# Mutating a nanobody against a RelE/StbE family toxin

The target is a bacterial type II toxin-antitoxin system mRNA interferase toxin of the RelE/StbE family.

Target sequence: MAGYSIFFRKSVEKDLSGIPKKDVMKILGRIKDLENDPRPPGSEKLTGQERYRLRQRKYRIVYTIQDDELTVWIVTIGHGKDVYR

Starting nanobody, numbered sequentially along the chain: QVQLQESGGGLVQAGGSLRLSCTTSGFKSPIKNISWFRQAPGEEREFVGAINTNIDEIDYADSVEGRFTISRDNAKNTFYLQMNSLKTEDTAVYYCARPRFPYVVARLEAAFDVWGQGTQVTVSS

All structures and effects described here are computed predictions, and none has been checked by experiment.

## V105I and R107N

The starting nanobody is the first incumbent. In its CDR3 loop, V105 only grazes target E13, while R107 rests against E13 and makes a backbone hydrogen bond to it. With isoleucine at 105 and asparagine at 107, predicted affinity falls, and neither mutation is kept.

No reliable bound structure emerges. Extra bulk at 105 or the loss of a long, positive side chain near the glutamate could be responsible, but the two cannot be separated.

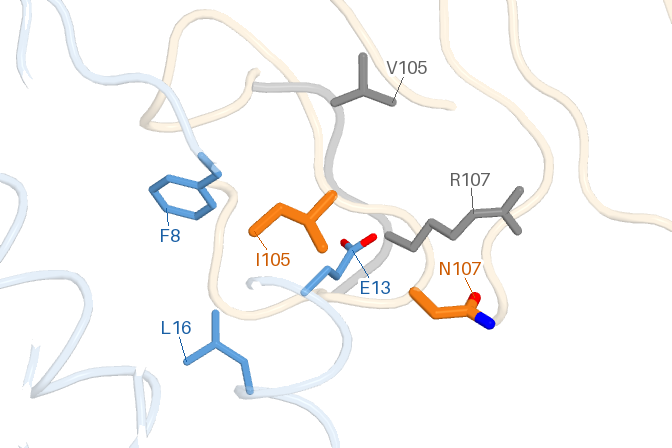
V105I and R107N overlaid on the incumbent's pose near target F8, E13 and L16, with old side chains gray, new ones orange and target residues blue. Dashes in these pictures mark polar contacts in a single prediction; the text counts only contacts that most of the models share.

## R100I

R100, in CDR3, lies against target L28 and forms a backbone hydrogen bond to target K32. Replacing it with isoleucine is predicted to stabilize the complex, and this variant becomes the incumbent.

I100 keeps the hydrogen bond and now leans on K32 instead of L28. A plausible reading is that it removes a positive charge beside the lysine while offering a nonpolar surface to the lysine's hydrocarbon stem.

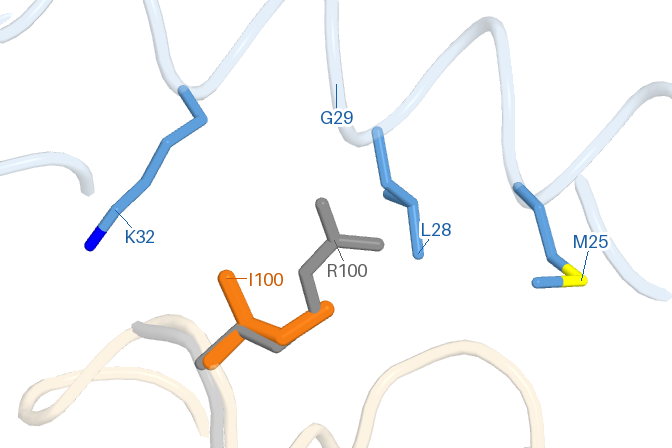
R100I beside target M25, L28, G29 and K32.

## R107Y

Here CDR3's R107 changes alone, putting tyrosine where arginine touches and hydrogen-bonds to target E13. Predicted affinity is essentially unchanged, so arginine stays.

Y107 still touches E13, but its backbone hydrogen bond is gone, and neighboring binder L108 loses both its hydrogen bond and its packing with E13. The contacts do not explain why these losses are tolerated.

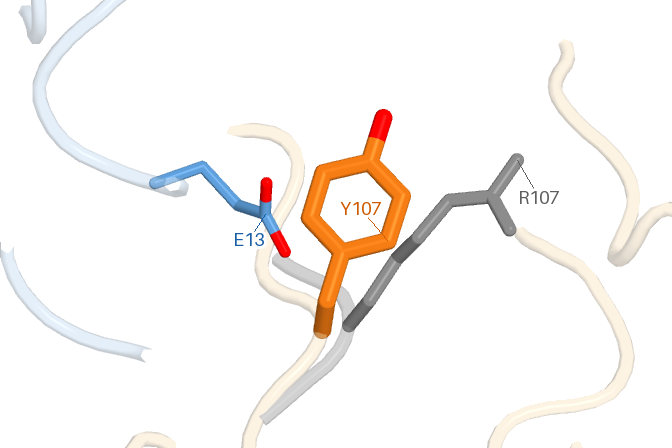
R107Y next to target E13.

## L108K and E109I

In CDR3, L108 contacts target E13, L16 and S17, with a backbone hydrogen bond to E13, and E109 forms a salt bridge with target K21. This variant makes the first a lysine and the second an isoleucine. It comes out far behind in the prediction and is dropped.

Its binding geometry is too uncertain to read. It probably suffers from placing a charge against nonpolar L16, from removing K21's acidic partner, or from both.

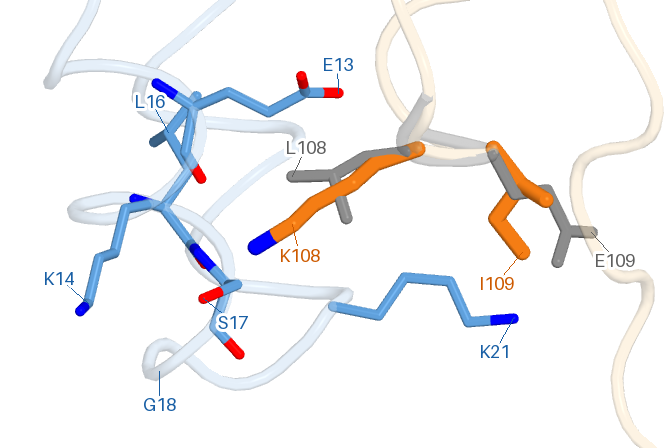
L108K and E109I overlaid on the incumbent's pose, with target E13, L16, S17 and K21.

## A106V and L108Y

Two CDR3 side chains grow: A106, which just brushes target E13, becomes valine, and L108, lying against target E13, L16 and S17, becomes tyrosine. The predicted effect is strongly negative, and the incumbent stands.

V106 reaches target F8, while Y108 touches L16 and S17 and hydrogen-bonds to the backbone of E13 and S17. However, binder A110 loses contact with target V24. The added bulk may displace the loop, though neither mutation can be singled out. New contacts can come at a cost elsewhere.

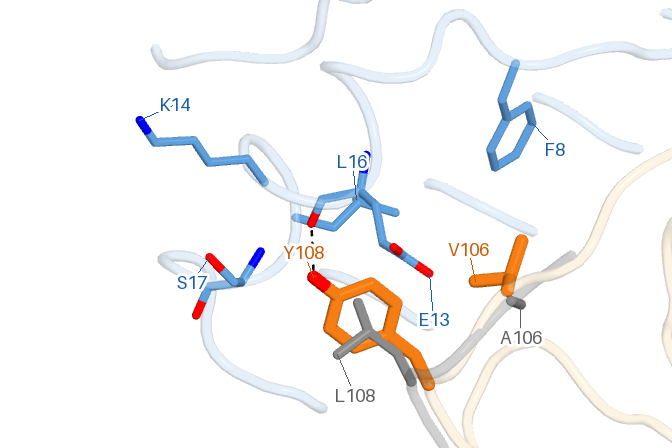
A106V and L108Y among target F8, E13, L16 and S17.

## F101D

F101, in CDR3, nestles among target I6 and F8, from a strand, and L28, I31 and K32, from a helix. Changing it to aspartate is predicted to destabilize the complex severely, so phenylalanine remains.

The variant has no dependable modelled pose. A short, charged side chain would likely leave this mostly hydrophobic pocket unfilled, and stripping water from a carboxylate is costly.

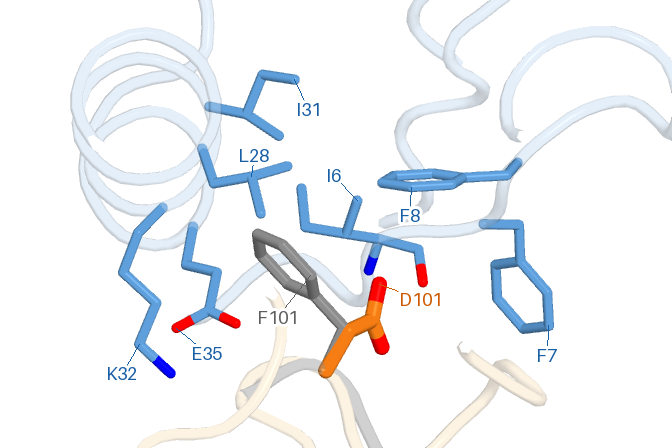
F101D overlaid on the incumbent's pose amid target I6, F8, L28, I31 and K32.

## A111F

A111, also in CDR3, makes only glancing contact with target L28. With phenylalanine in its place, predicted affinity rises. The new incumbent carries R100I and A111F.

F111 contacts target F8, E13, L16 and L28. The ring appears to cover hydrophobic surface that alanine's methyl group cannot reach, spanning strand and helix residues and shielding them from water.

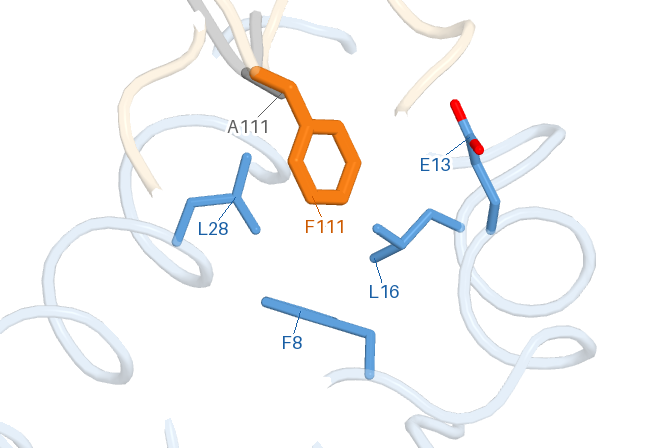
A111F with target F8, E13, L16 and L28.

## A110G

The adjacent CDR3 residue, A110, sits against target V24, and glycine removes its methyl group. The variant is a poorer predicted binder and is set aside.

G110 loses V24 and only skims target M25 and L28. Even this small hydrophobic contact seems useful, and glycine's flexibility may also make the loop harder to hold in its bound shape.

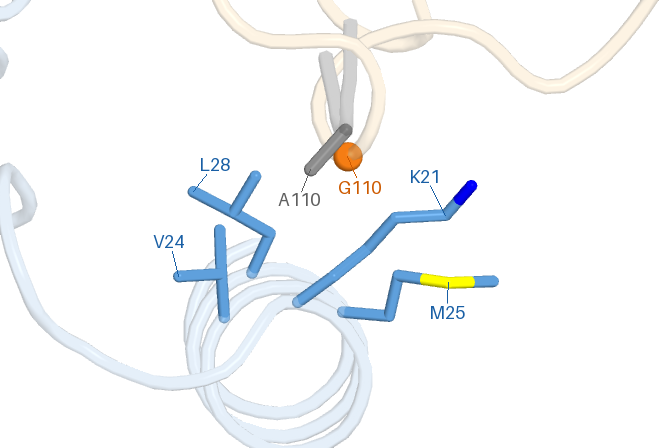
A110G near target K21, V24, M25 and L28.

## F101M

Methionine offers a flexible, nonpolar replacement for the CDR3 ring that touches target I6, F8, L28, I31 and K32. Predicted affinity falls sharply, and F101 is retained.

M101 keeps these partners except L28. Hydrophobic character alone therefore seems insufficient: a thin, mobile chain probably fills the pocket less well than a broad, rigid ring.

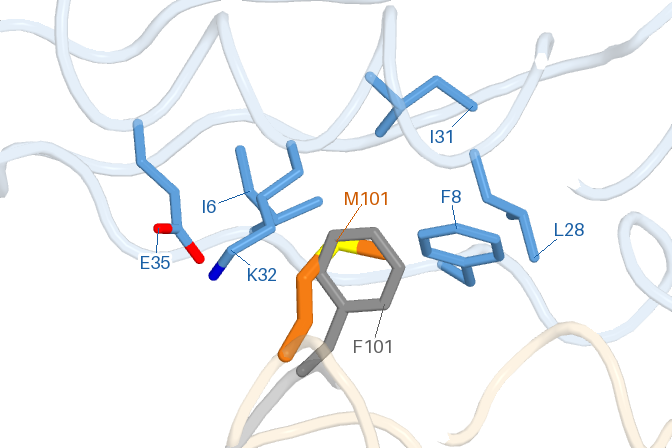
F101M among target I6, F8, L28, I31 and K32.

## F101L

Leucine puts a branched aliphatic side chain into the same pocket in place of binder F101. This variant comes out behind the incumbent in the prediction, by a smaller margin than methionine, and is not kept.

L101 likewise contacts target I6, F8, I31 and K32 but misses L28, so the contacts do not distinguish the two replacements. Leucine's stiffer, branched shape may be a closer imitation of the ring.

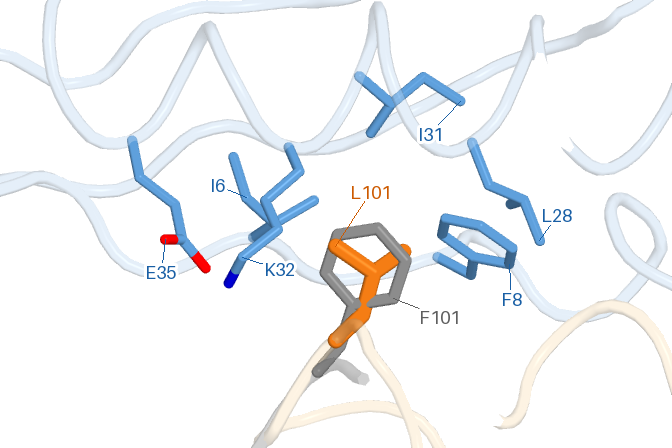
F101L surrounded by target I6, F8, L28, I31 and K32.

## K28T

Binder K28 lies in CDR1 and has no lasting contact with the target. Changing it to threonine has a neutral predicted effect, and the incumbent keeps lysine.

T28 does not engage the target either, which probably explains why the lost charge matters little.

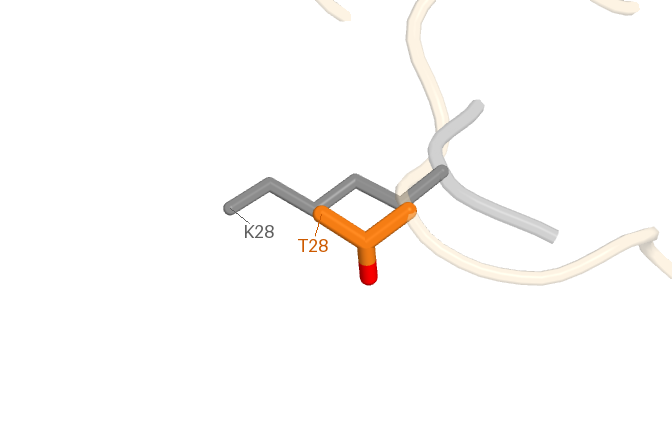
K28T in the binder, with no target residue near enough to show.

## N33S and F112Y

This variant shortens N33 in CDR1 to serine and adds a hydroxyl to F112 in CDR3, making it tyrosine. Neither original residue touches the target consistently. The pair comes out ahead in the prediction, and both mutations join R100I and A111F in the incumbent.

S33 and Y112 also lack persistent target contacts, leaving the gain unexplained by the interface. An indirect effect on loop shape is possible, but neither mutation can be credited individually.

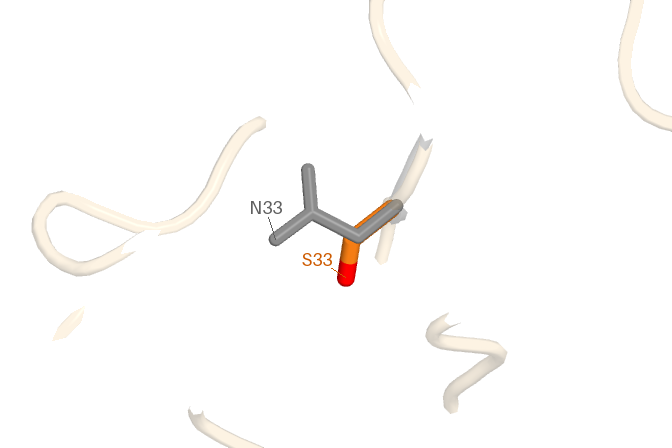
N33S in the binder, with no target residue within drawing range.

## F101S

Serine replaces the CDR3 ring lodged among target I6, F8, L28, I31 and K32 with a small polar group. The result is a much poorer predicted binder, and the incumbent is unchanged.

S101 touches only I6 and hydrogen-bonds to its backbone. Binder I100 stops packing against target K32, while binder E57 gains a salt bridge to target K10, suggesting a shifted pose. The new polar interactions apparently cannot make up for a vacated pocket.

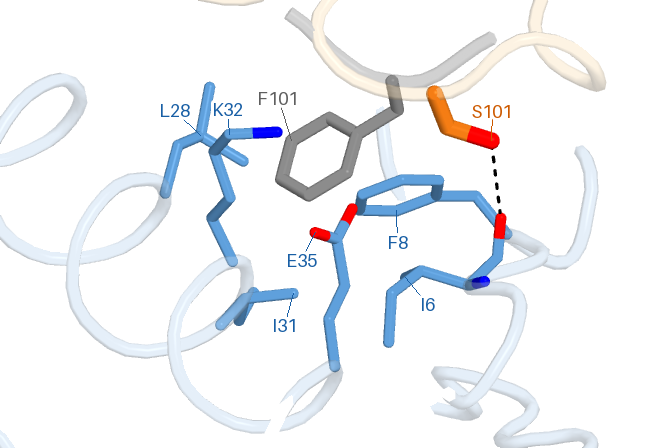
F101S with target I6, F8, L28, I31 and K32.

## T53E

T53, in CDR2, has no regular partner on the target, and glutamate introduces a negative charge there. Predicted affinity stays about level, so the mutation is not carried forward.

E53 finds no partner either. Although the target has many basic residues, an added acid presumably needs to lie near one to help.

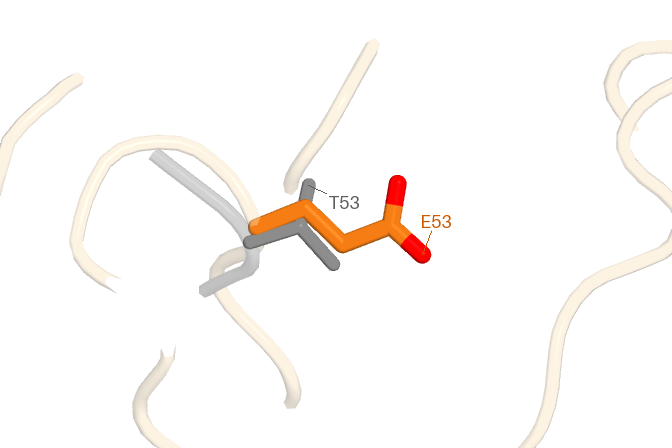
T53E in the binder, with no target residue close enough to appear.

## I31P

The binder's I31, in CDR1, makes no sustained target contact. Substituting proline, which restricts the backbone, leaves the variant roughly even with the incumbent in the prediction. Isoleucine stays.

P31 also remains off the interface, and the loop seems to accommodate the constraint.

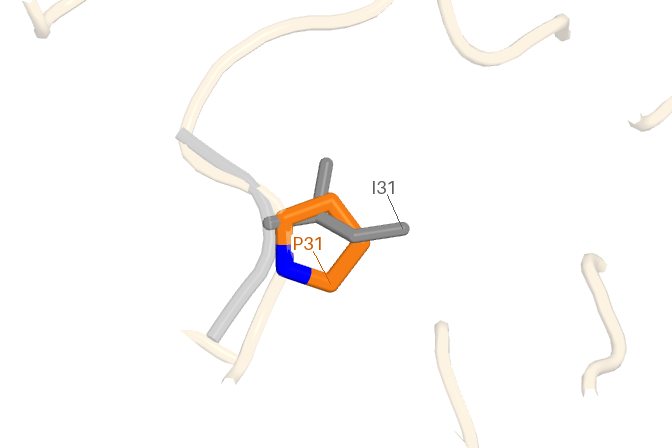
I31P in the binder, with no target residue near enough to draw.

## E109D

In CDR3, E109 lies against target K21 and forms a salt bridge with it. Aspartate keeps the charge on a chain one carbon shorter. The complex is predicted to be about as stable as before, and glutamate is retained.

D109 preserves the salt bridge but loses the packing, and binder R45 now sits near the like-charged K21. Charge seems to matter more here than exact side-chain length.

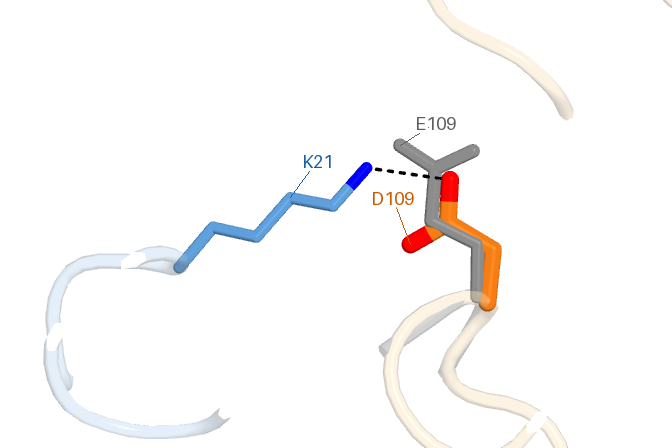
E109D beside target K21.

## The resulting design

The best design overall carries N33S, R100I, A111F and F112Y. It is a far better predicted binder than the start, and its interface is modelled with confidence.

Final sequence: QVQLQESGGGLVQAGGSLRLSCTTSGFKSPIKSISWFRQAPGEEREFVGAINTNIDEIDYADSVEGRFTISRDNAKNTFYLQMNSLKTEDTAVYYCARPIFPYVVARLEAFYDVWGQGTQVTVSS

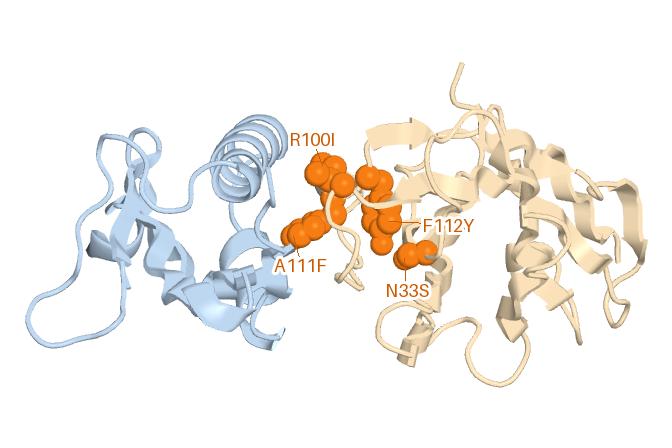
The whole final complex, with the target pale blue, the binder pale orange and side chains that differ from the start as orange spheres.

## What this target wants from a binder

The predictions favor a CDR3 that covers the hydrophobic surface between the target's strand residues I6 and F8 and its helical residues L16, V24, L28 and I31. The clearest preference is for phenylalanine at binder position 101, where aliphatic, polar and acidic replacements all lower predicted affinity. A second phenylalanine at 111 extends the coverage, isoleucine suits position 100 beside target K32, and alanine at 110 supplies a small contact with target V24.

Around this core, binder Y103 lies on target S5 and F7, and V104 on target F8, though neither is varied. Binder R107 and L108 make backbone hydrogen bonds to target E13, with tyrosine tolerated at 107. Either acidic side chain at 109 pairs with target K21. Binder S33 and Y112 are favored together for unclear reasons, while the mutations at binder positions 28, 31 and 53 make little difference.

The predictions argue against giving up the ring at 101 or the methyl group at 110. They also disfavor three paired changes whose individual effects remain unresolved: V105I with R107N, added bulk at both 106 and 108, and lysine at 108 combined with loss of the acid at 109.